# Reading mutations in a minibinder against the Reut_A2732 MPN domain

The target is the MPN domain of UPF0758 protein Reut_A2732 from Cupriavidus pinatubonensis: GLDSPAAVRSYLRLTLAPLAQEVFVCLFLDTRNRMIASEELFRGTLNQTAVYPREVARRALAHNAASVIVAHNHPSGCCTPSQSDLQMTRMLARALDLIDVRLLDHFVVAGTHVHSFAEHGEL

The starting design is a helical minibinder of 65 residues: MSEADRAVYEELFRLAKGELSKFFPDEDGDEAREFFGLIRARFNRFPIRQARRQLRLRRAVAAAN

The predicted pose of the binder on its target:
Amino acid sequence: GLDSPAAVRSYLRLTLAPLAQEVFVCLFLDTRNRMIASEELFRGTLNQTAVYPREVARRALAHNAASVIVAHNHPSGCCTPSQSDLQMTRMLARALDLIDVRLLDHFVVAGTHVHSFAEHGEL
Amino acid sequence: MSEADRAVYEELFRLAKGELSKFFPDEDGDEAREFFGLIRARFNRFPIRQARRQLRLRRAVAAAN
């Protein structure tokens, strides 16, 4: 199952790397870090920061998730997060914290590369 | 549940609603009401110690703004 960091990275790379368009996906986890659901929530440019936290929080509540992992891809091939990615992630983490849902990581997938916000201290 | 405990949950919800209403163009619409209903239900499932900890955190953030 998708219950290890390596398995999660592999799943995200395989599902997101081939996409020609940016997509934003959420993995919802229970209190035992088991994946409850995987959903694509947005497609296209991730510049609407106010909308993304609302929708992620809504879906986390609907799934009764304890924590969330989020990911998106860069079709360009560069996995460096943009300033918009950084700001959206900070807003998302704050919104989820208000409802006591932990944002565990944000992954950016570009080709064979996977960037972790958590590993880079960017959460 | 004591009246003091109930007040903790009510205030926690009030502060969270204040912060999260910004994400809705119509905070009185059906979408917002459903969302805040889910939030209230989740908060009411917190053990009282967790609710109190969350309330302290939310008040500190509110005071800083």
């Amino acid at each position: 199952g998708l219950d290890s960091p390596a398995a999660v990275r592999s799943y995200l790379r395989l599902t997101l790397a081939p996409l020609a368009q940016e997509v934003f996906v959420c993995l919802f986890l229970d209190t035992r870090n088991r994946m409850i659901a995987s959903e694509e929530l947005f497609r296209g440019t991730l510049n609407q920061t106010a909308v993304y936290p609302r929708e992620v929080a809504r879906r986390a509540l609907a799934h009764n998730a304890a924590s969330v992992i989020v990911a998106h891809n860069h079709p360009s091939g560069c996995c460096t997060p943009s300033q918009s990615d950084l700001q959206m992630t900070r807003m998302l983490a704050r919104a989820l914290d208000l409802i006591d849902v932990r944002l565990l990581d944000h992954f950016v997938v570009a080709g064979t590369h996977v960037h972790s916000f958590a590993e880079h201290g960017e959460l | 549940m004591s009246e003091a405990d109930r007040a903790v949950y009510e205030e926690l919800f009030r502060l969270a609603k204040g912060e999260l209403s910004k994400f809705f163009p119509d905070e009185d619409g059906d979408e917002a009401r459903e969302f805040f209903g889910l939030i209230r239900a989740r908060f009411n499932r917190f053990p009282i110690r967790q609710a109190r900890r969350q309330l302290r955190l939310r008040r500190a953030v509110a005071a800083a703004n």

The site on the target is a largely hydrophobic helical surface that includes Pro53, Ala57, Leu61, Met91, Ala95, Leu98 and Ile99. Around it lie the charged Arg54, Arg58, Arg94 and Asp97, and loops carrying Asn64 and Asp100. All structures and binding changes here are computed, and none has been checked by experiment. Each variant is made from the running best and compared with it.

## 1. Glu19 to Asn

Glu19, in binder helix 1, forms a salt bridge with target Arg94 and rests against Leu98. In summary, Asn here is a predicted setback. The variant has no reliable pose, but a shorter, neutral side chain would probably give up the bridge. Glu19 stays.

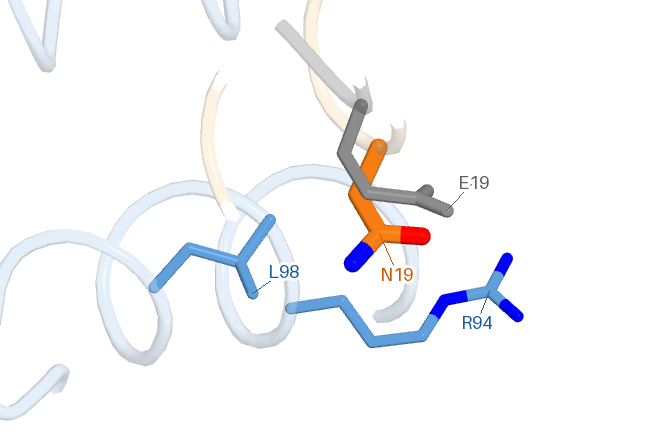
Glu19 to Asn, with the old side chain in gray, the new one in orange, and target Arg94 and Leu98 in blue. These views use one predicted model apiece and draw its polar contacts as dashes; the text follows the consensus of the predictions, so the two can differ.

## 2. Phe46 to Ile

Phe46, in a binder loop, lies against target Asp100. With Ile in its place, the binder is expected to track the running best closely. Ile46 makes no lasting contact, and binder Phe35 loses target Leu61. A ring beside a carboxylate may contribute little, though with no gain the mutation is not kept.

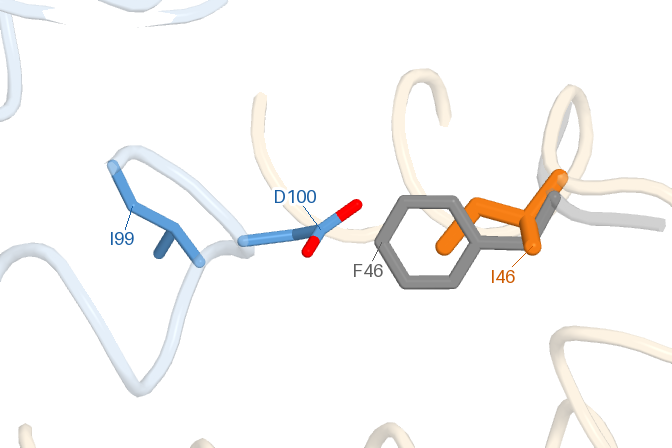
Phe46 to Ile near target Ile99 and Asp100.

## 3. Leu38 to Ile

Leu38, in binder helix 2, sits against target Leu61. Basically, Ile pushes predicted binding downward. No dependable pose emerges. Ile is just as hydrophobic but branches nearer the backbone, which may suit this helical position less well. Leu38 stays.

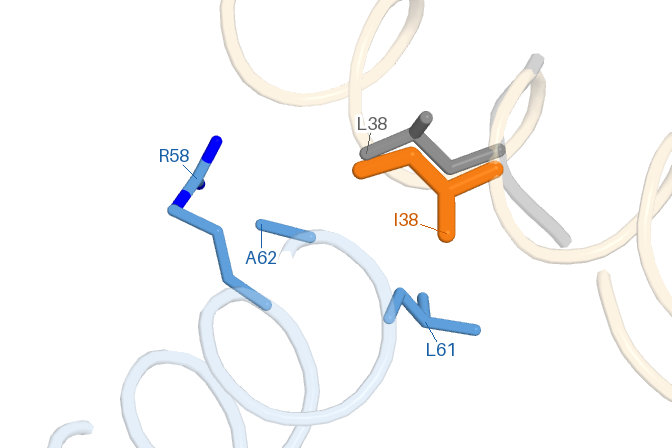
Leu38 to Ile, overlaid on the earlier pose, with target Arg58, Leu61 and Ala62.

## 4. Phe23 to Ile

Phe23, in binder helix 1, touches target Ala50, Pro53, Arg54 and Met91, and its backbone hydrogen-bonds to Arg54. The mutation leaves a far stronger predicted binder and gives a new running best.

Ile23 settles against target Met91, Arg94 and Ala95, while neighbouring binder Phe24 gains target Pro53 and Ala95. Binder Glu31 also no longer sits near the like-charged target Glu55. The smaller side chain probably lets positions 23 and 24 share the hydrophobic surface better than two rings could.

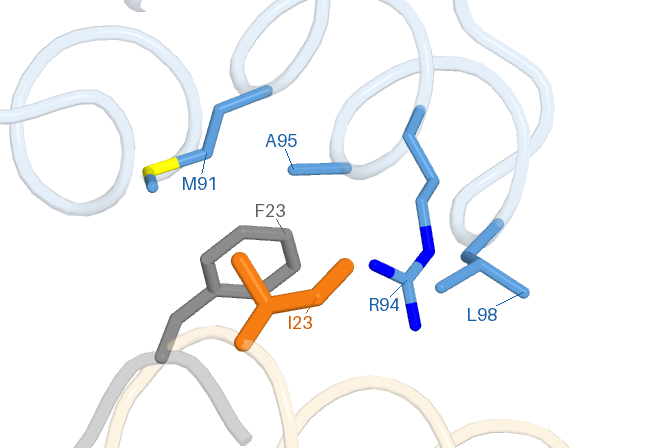
Phe23 to Ile, with the old binder overlaid on the new pose, beside target Met91, Arg94, Ala95 and Leu98.

## 5. Glu19 to Thr and Asp26 to Ala

Binder Glu19 pairs with target Arg94 and touches Leu98, while Asp26, in a binder loop, grazes target Arg54. Owing to these mutations, the modelled complex weakens sharply. Thr19 keeps the Leu98 contact without the salt bridge, and Ala26 still grazes Arg54. The lost bridge is a plausible cause, but either mutation could contribute. Neither is kept.

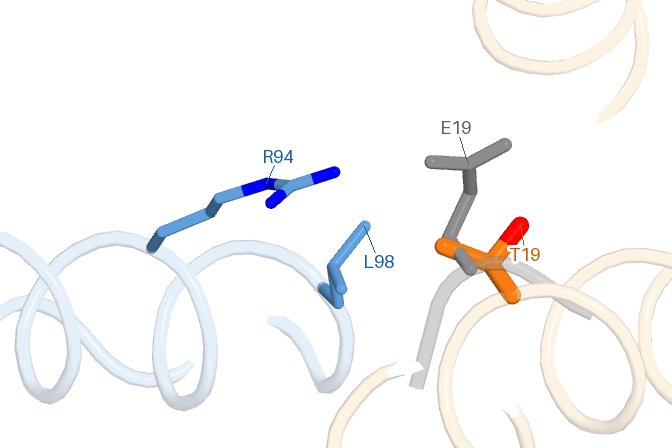
Glu19 to Thr beside target Arg94 and Leu98.

## 6. Ile39 to Tyr

Ile39, in binder helix 2, nestles against target Leu61 and Ile99. From what the model says, Tyr likely diminishes binding greatly. It keeps both contacts and adds a hydrogen bond to the target's Leu98 backbone. However, binder Leu20 and Ile23 lose target Ala95, and Ile23 also loses Met91. The large ring seems to prop helix 1 away from the surface, so Ile39 stays.

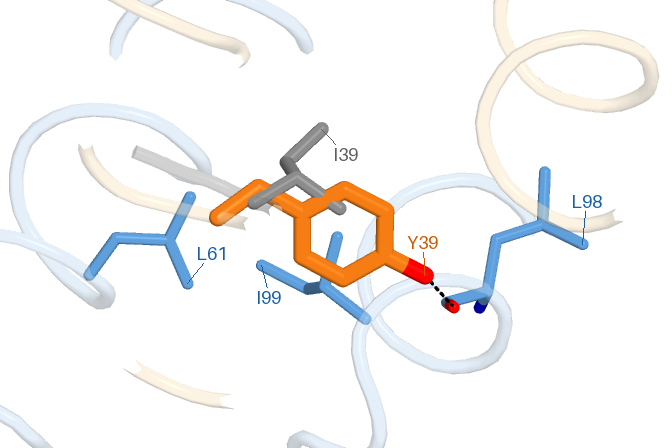
Ile39 to Tyr among target Leu61, Leu98 and Ile99.

## 7. Phe46 to Ser

The binder's Phe46 still leans on target Asp100. The predicted verdict on Ser is a neutral change, and it is not adopted. Ser46 has no stable target contact, and Asp100 trades a hydrogen bond with binder Gln50 for a salt bridge with binder Arg58. Together with the Ile result, this suggests the ring is dispensable.

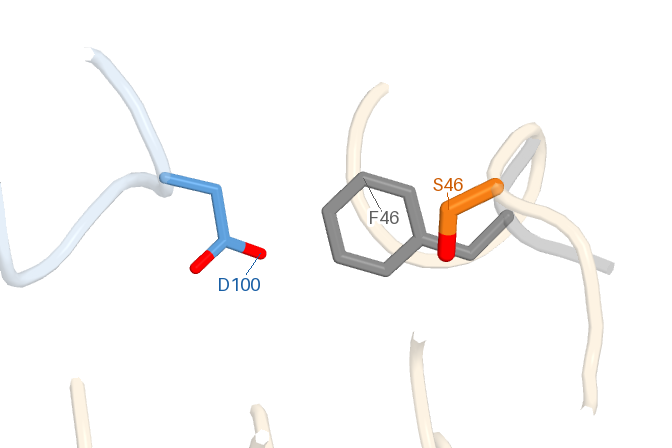
Phe46 to Ser near target Asp100.

## 8. Asp26 to Ser and Glu34 to His

Binder Asp26 only brushes target Arg54, and Glu34, in binder helix 2, has no consistent target partner. As long as both mutations are included, the binder is predicted to underperform the running best. Neither new residue holds a target contact, so the contacts explain little. Both are dropped.

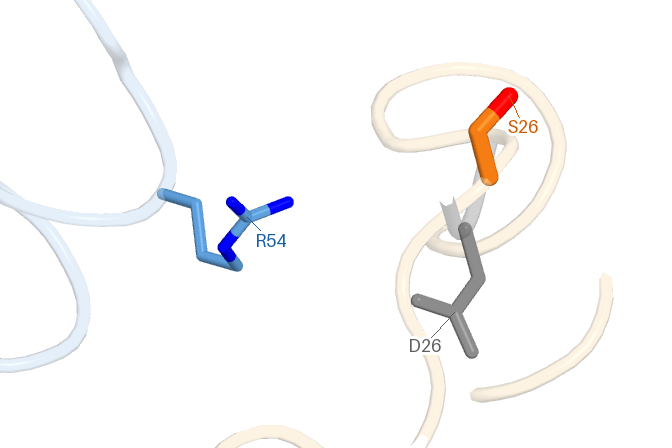
Asp26 to Ser near target Arg54.

## 9. Ile23 to Phe and Phe35 to Glu

Binder Ile23 touches target Met91, Arg94 and Ala95, while Phe35, in binder helix 2, covers target Arg54, Ala57, Arg58 and Leu61. Basically, this pair pushes predicted binding steeply downward and is discarded. No trustworthy pose results. One mutation undoes the earlier gain and the other may put a charge against nonpolar surface, though the cost of Glu35 is not isolated here.

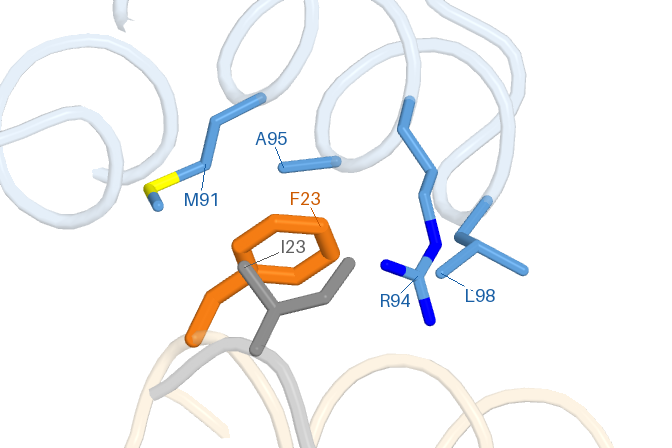
Ile23 to Phe, overlaid on the earlier pose, with target Met91, Arg94, Ala95 and Leu98.

## 10. Ala16 to Leu and Leu38 to Ile

Ala16, in binder helix 1, just reaches target Leu98, and binder Leu38 meets target Leu61. The pair leaves a much weaker predicted binder and is set aside. Leu16 presses on Leu98 and Ile38 retains Leu61, but binder Phe35 loses Leu61, and binder Arg42 loses its hydrogen bonds to the target backbone at Ala65 and Ile99. Ile38 was already unfavorable alone, and extra bulk at 16 may further unsettle the fit.

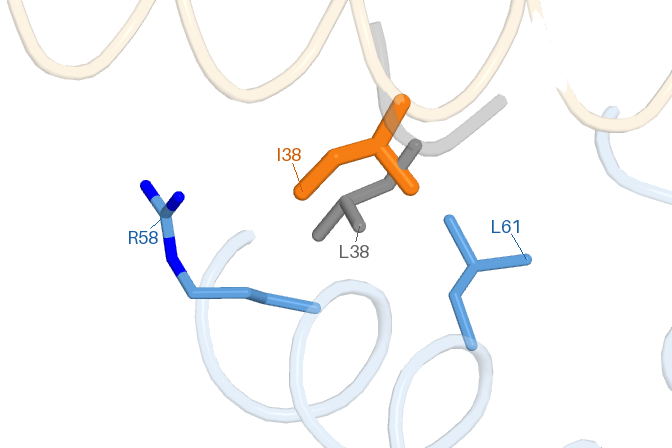
Leu38 to Ile beside target Arg58 and Leu61.

## 11. Ala16 to Tyr

Here binder Ala16, with its light touch on target Leu98, changes alone. Owing to Tyr, the computed complex weakens greatly. The pose is too uncertain to read, but both larger residues tried here are consistent with a cramped position. Ala16 stays.

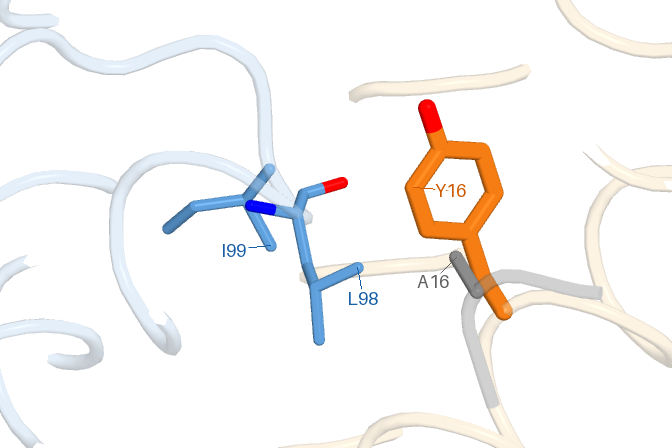
Ala16 to Tyr near target Leu98 and Ile99.

## 12. Phe24 to Asp and Phe46 to Lys

Both sit in binder loops, Phe24 against target Pro53, Arg54 and Ala95, and Phe46 against target Asp100. According to the model, the pair likely cuts binding severely, so it is not kept. There is no credible pose. Since position 46 tolerates Ile and Ser, suspicion falls on replacing the hydrophobic Phe24 with a charge, although Lys46 is untested alone.

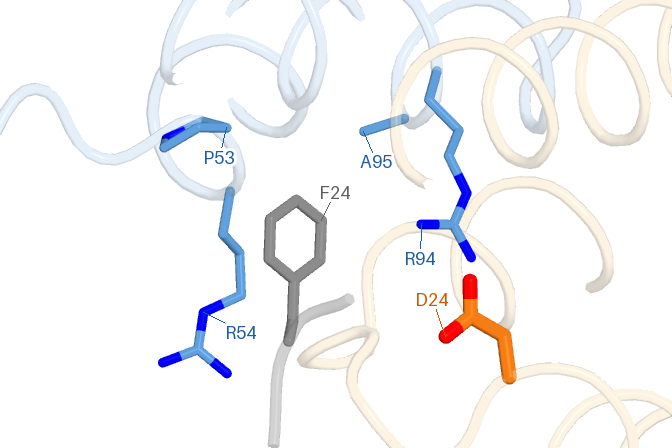
Phe24 to Asp, overlaid on the earlier pose, with target Pro53, Arg54, Arg94 and Ala95.

## 13. Lys22 to Ile

Lys22, in binder helix 1, makes no persistent target contact. In short, Ile is a large predicted setback. It skims target Arg94, and binder Ala16 closes on target Leu98, but binder Leu20 and Ile23 lose the same contacts as with Tyr39. A branched residue here may shift helix 1 on the target. Lys22 stays.

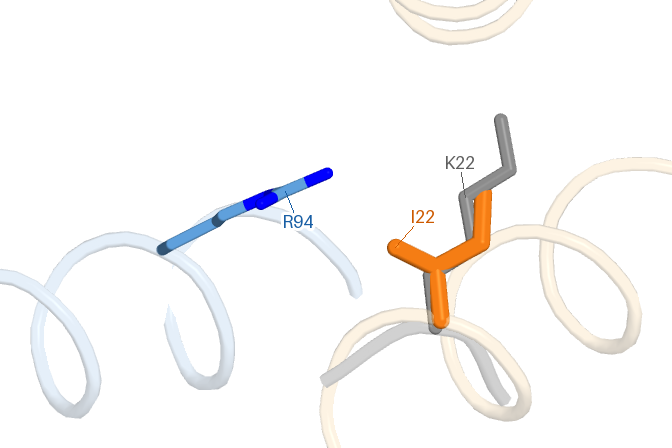
Lys22 to Ile near target Arg94.

## 14. Glu19 to Lys

This reverses the charge of the binder residue that bridges to target Arg94 and touches Leu98. With Lys included, the binder is expected to fall behind the running best. Lys19 keeps the Leu98 contact, but the bridge is gone and binder Ile23 loses target Ala95. Its long chain probably preserves some packing, while its charge suits Arg94 poorly. Glu19 stays.

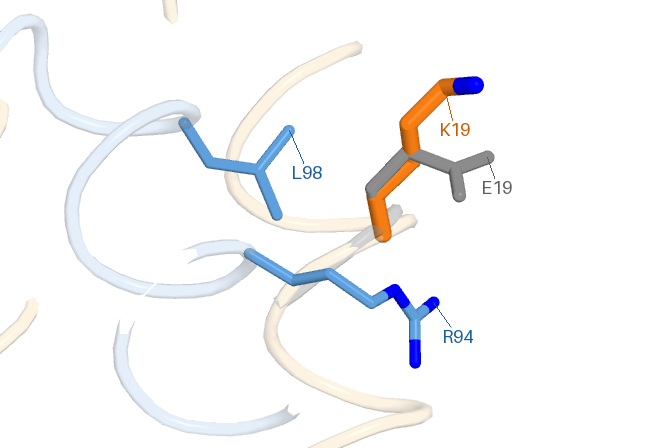
Glu19 to Lys beside target Arg94 and Leu98.

## 15. Glu19 to Asp

This shortens binder Glu19 while keeping its charge near target Arg94 and Leu98. Basically, Asp drives predicted binding far downward and is rejected. No reliable pose is found. Charge alone appears insufficient: the substitutions here suggest that Glu works by combining reach with a negative tip.

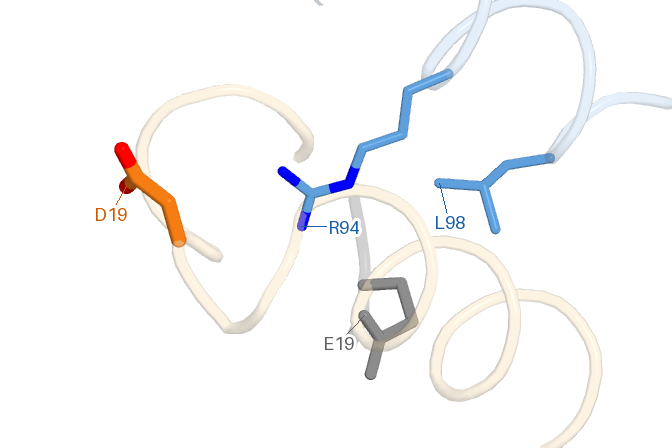
Glu19 to Asp, overlaid on the earlier pose, with target Arg94 and Leu98.

## 16. Arg42 to Phe and Gln54 to Asn

Arg42, in binder helix 2, lies on target Leu61 and hydrogen-bonds to the backbone of Ala65, Ile99 and Asp100. Gln54, in binder helix 3, touches and hydrogen-bonds to target Asp100. These mutations leave the binder far weaker in the prediction, and neither is kept.

Phe42 meets target Leu61 and Ile99, and Asn54 keeps its hydrogen bond. Binder Arg58 gains a bridge to Asp100, but binder Phe24 and Phe35 lose some packing. The likeliest cost is that a phenyl ring cannot donate hydrogen bonds to backbone carbonyls as Arg does, though Asn54 may contribute.

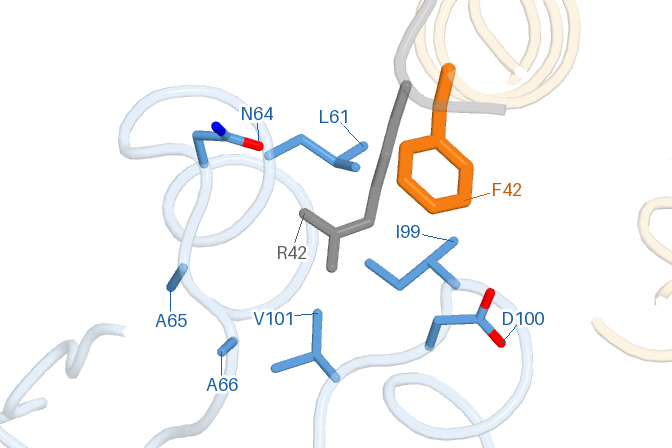
Arg42 to Phe among target Leu61, Asn64, Ala65, Ile99 and Asp100.

## 17. Leu20 to Val and Arg42 to Met

Leu20, in binder helix 1, contacts target Ala95 and Leu98, while binder Arg42 holds the target backbone. Owing to this pair, the modelled complex weakens drastically, with no convincing pose. Val has less reach and Met lacks Arg's hydrogen-bond donors, so either could be responsible. Both are dropped.

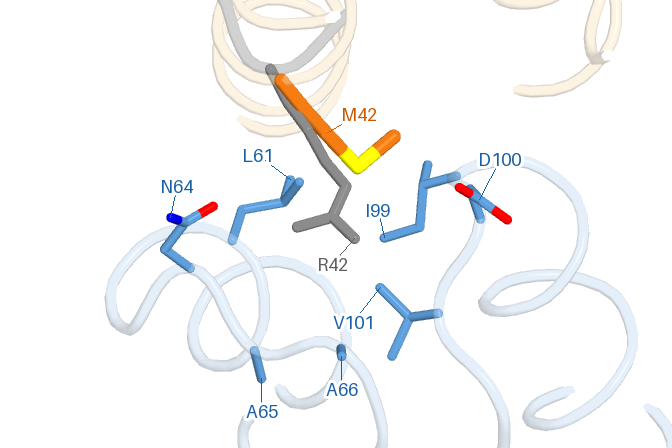
Arg42 to Met, overlaid on the earlier pose, with target Leu61, Asn64, Ala65, Ile99 and Asp100.

## 18. Ile39 to Val and Leu57 to Lys

Binder Ile39 touches target Leu61 and Ile99, whereas Leu57, in binder helix 3, has no regular target contact. From what the model says, the pair likely enhances binding, making this the running best. Val39 keeps only Ile99, and Lys57 forms a salt bridge with target Asp97. The new charge pair is an appealing explanation, but the smaller Val may also ease the fit.

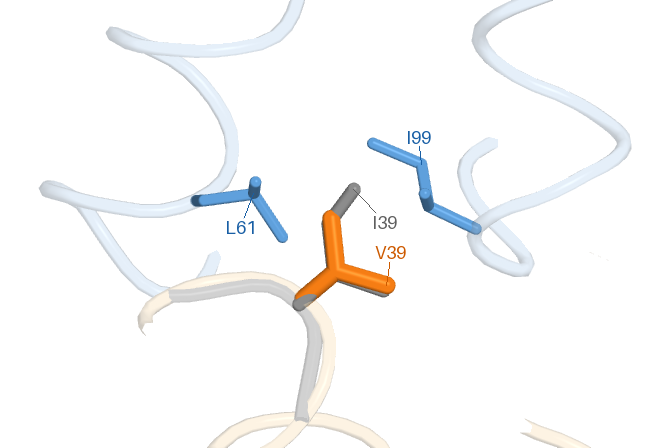
Ile39 to Val beside target Leu61 and Ile99.

## 19. Glu27 to Leu and Arg58 to Val

Glu27, in a binder loop, has no settled target contact. The binder's Arg58, in helix 3, bridges to target Asp97 and touches Leu98. The summary for this pair is a predicted improvement, and both mutations carry forward.

Leu27 rests on target Arg54, and Val58 retains Leu98. Binder Lys57 now also packs against Asp97, and binder Gln54 swaps its hydrogen bond with target Asp100 for bonds to the backbone of Asp97 and Leu98. Lys57 may have made the old bridge redundant while Leu27 adds nonpolar contact, but the two effects cannot be separated.

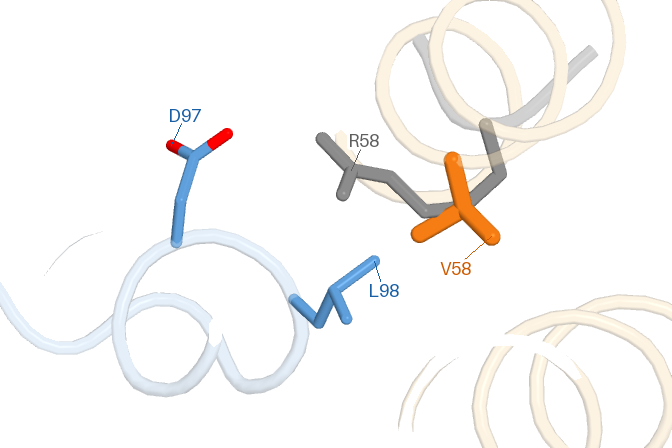
Binder Arg58 to Val beside target Asp97 and Leu98.

## What this target wants from a binder

The overall best is variant 19: MSEADRAVYEELFRLAKGELSKIFPDLDGDEAREFFGLVRARFNRFPIRQARRQLRKVRAVAAAN

It carries Phe23 to Ile, Glu27 to Leu, Ile39 to Val, Leu57 to Lys and Arg58 to Val. Its interface is confidently modelled, and it is predicted to bind far better than the start.

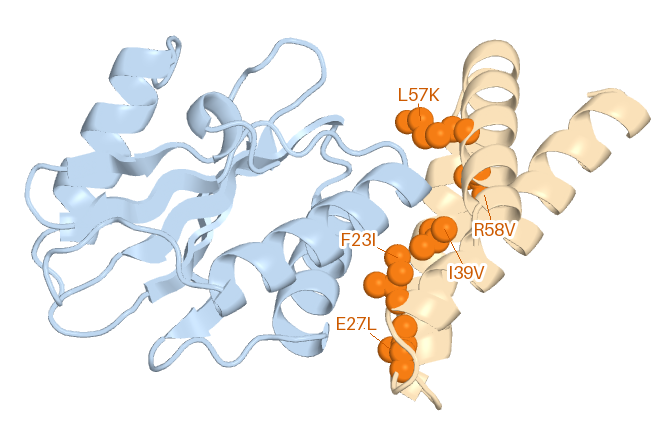
The final complex, with the target in pale blue, the binder in pale orange and side chains that differ from the start as orange spheres.

The predictions favor closely sized hydrophobic side chains at the centre. Binder Leu20, Ile23 and Phe24 cover the patch around target Ala95, while binder Phe35, Leu38 and Val39 cover target Leu61 and Ile99.

Around that centre, they favor Arg at binder position 42 to hydrogen-bond to the target backbone. Lys57 facing target Asp97, and the nonpolar Leu27 and Val58, are also favored, although the evidence for all of these comes from paired mutations. Glu is preferred at binder position 19, even though the final model shows it only against target Leu98, without the Arg94 bridge. Position 46 appears tolerant.

On the binder, the predictions argue against bulk at 16, Phe at 23, Tyr at 39, Ile at 22 or 38 and, less certainly, acidic residues at 24 or 35. Above all, they disfavor gaining a local contact at the expense of packing elsewhere along the interface.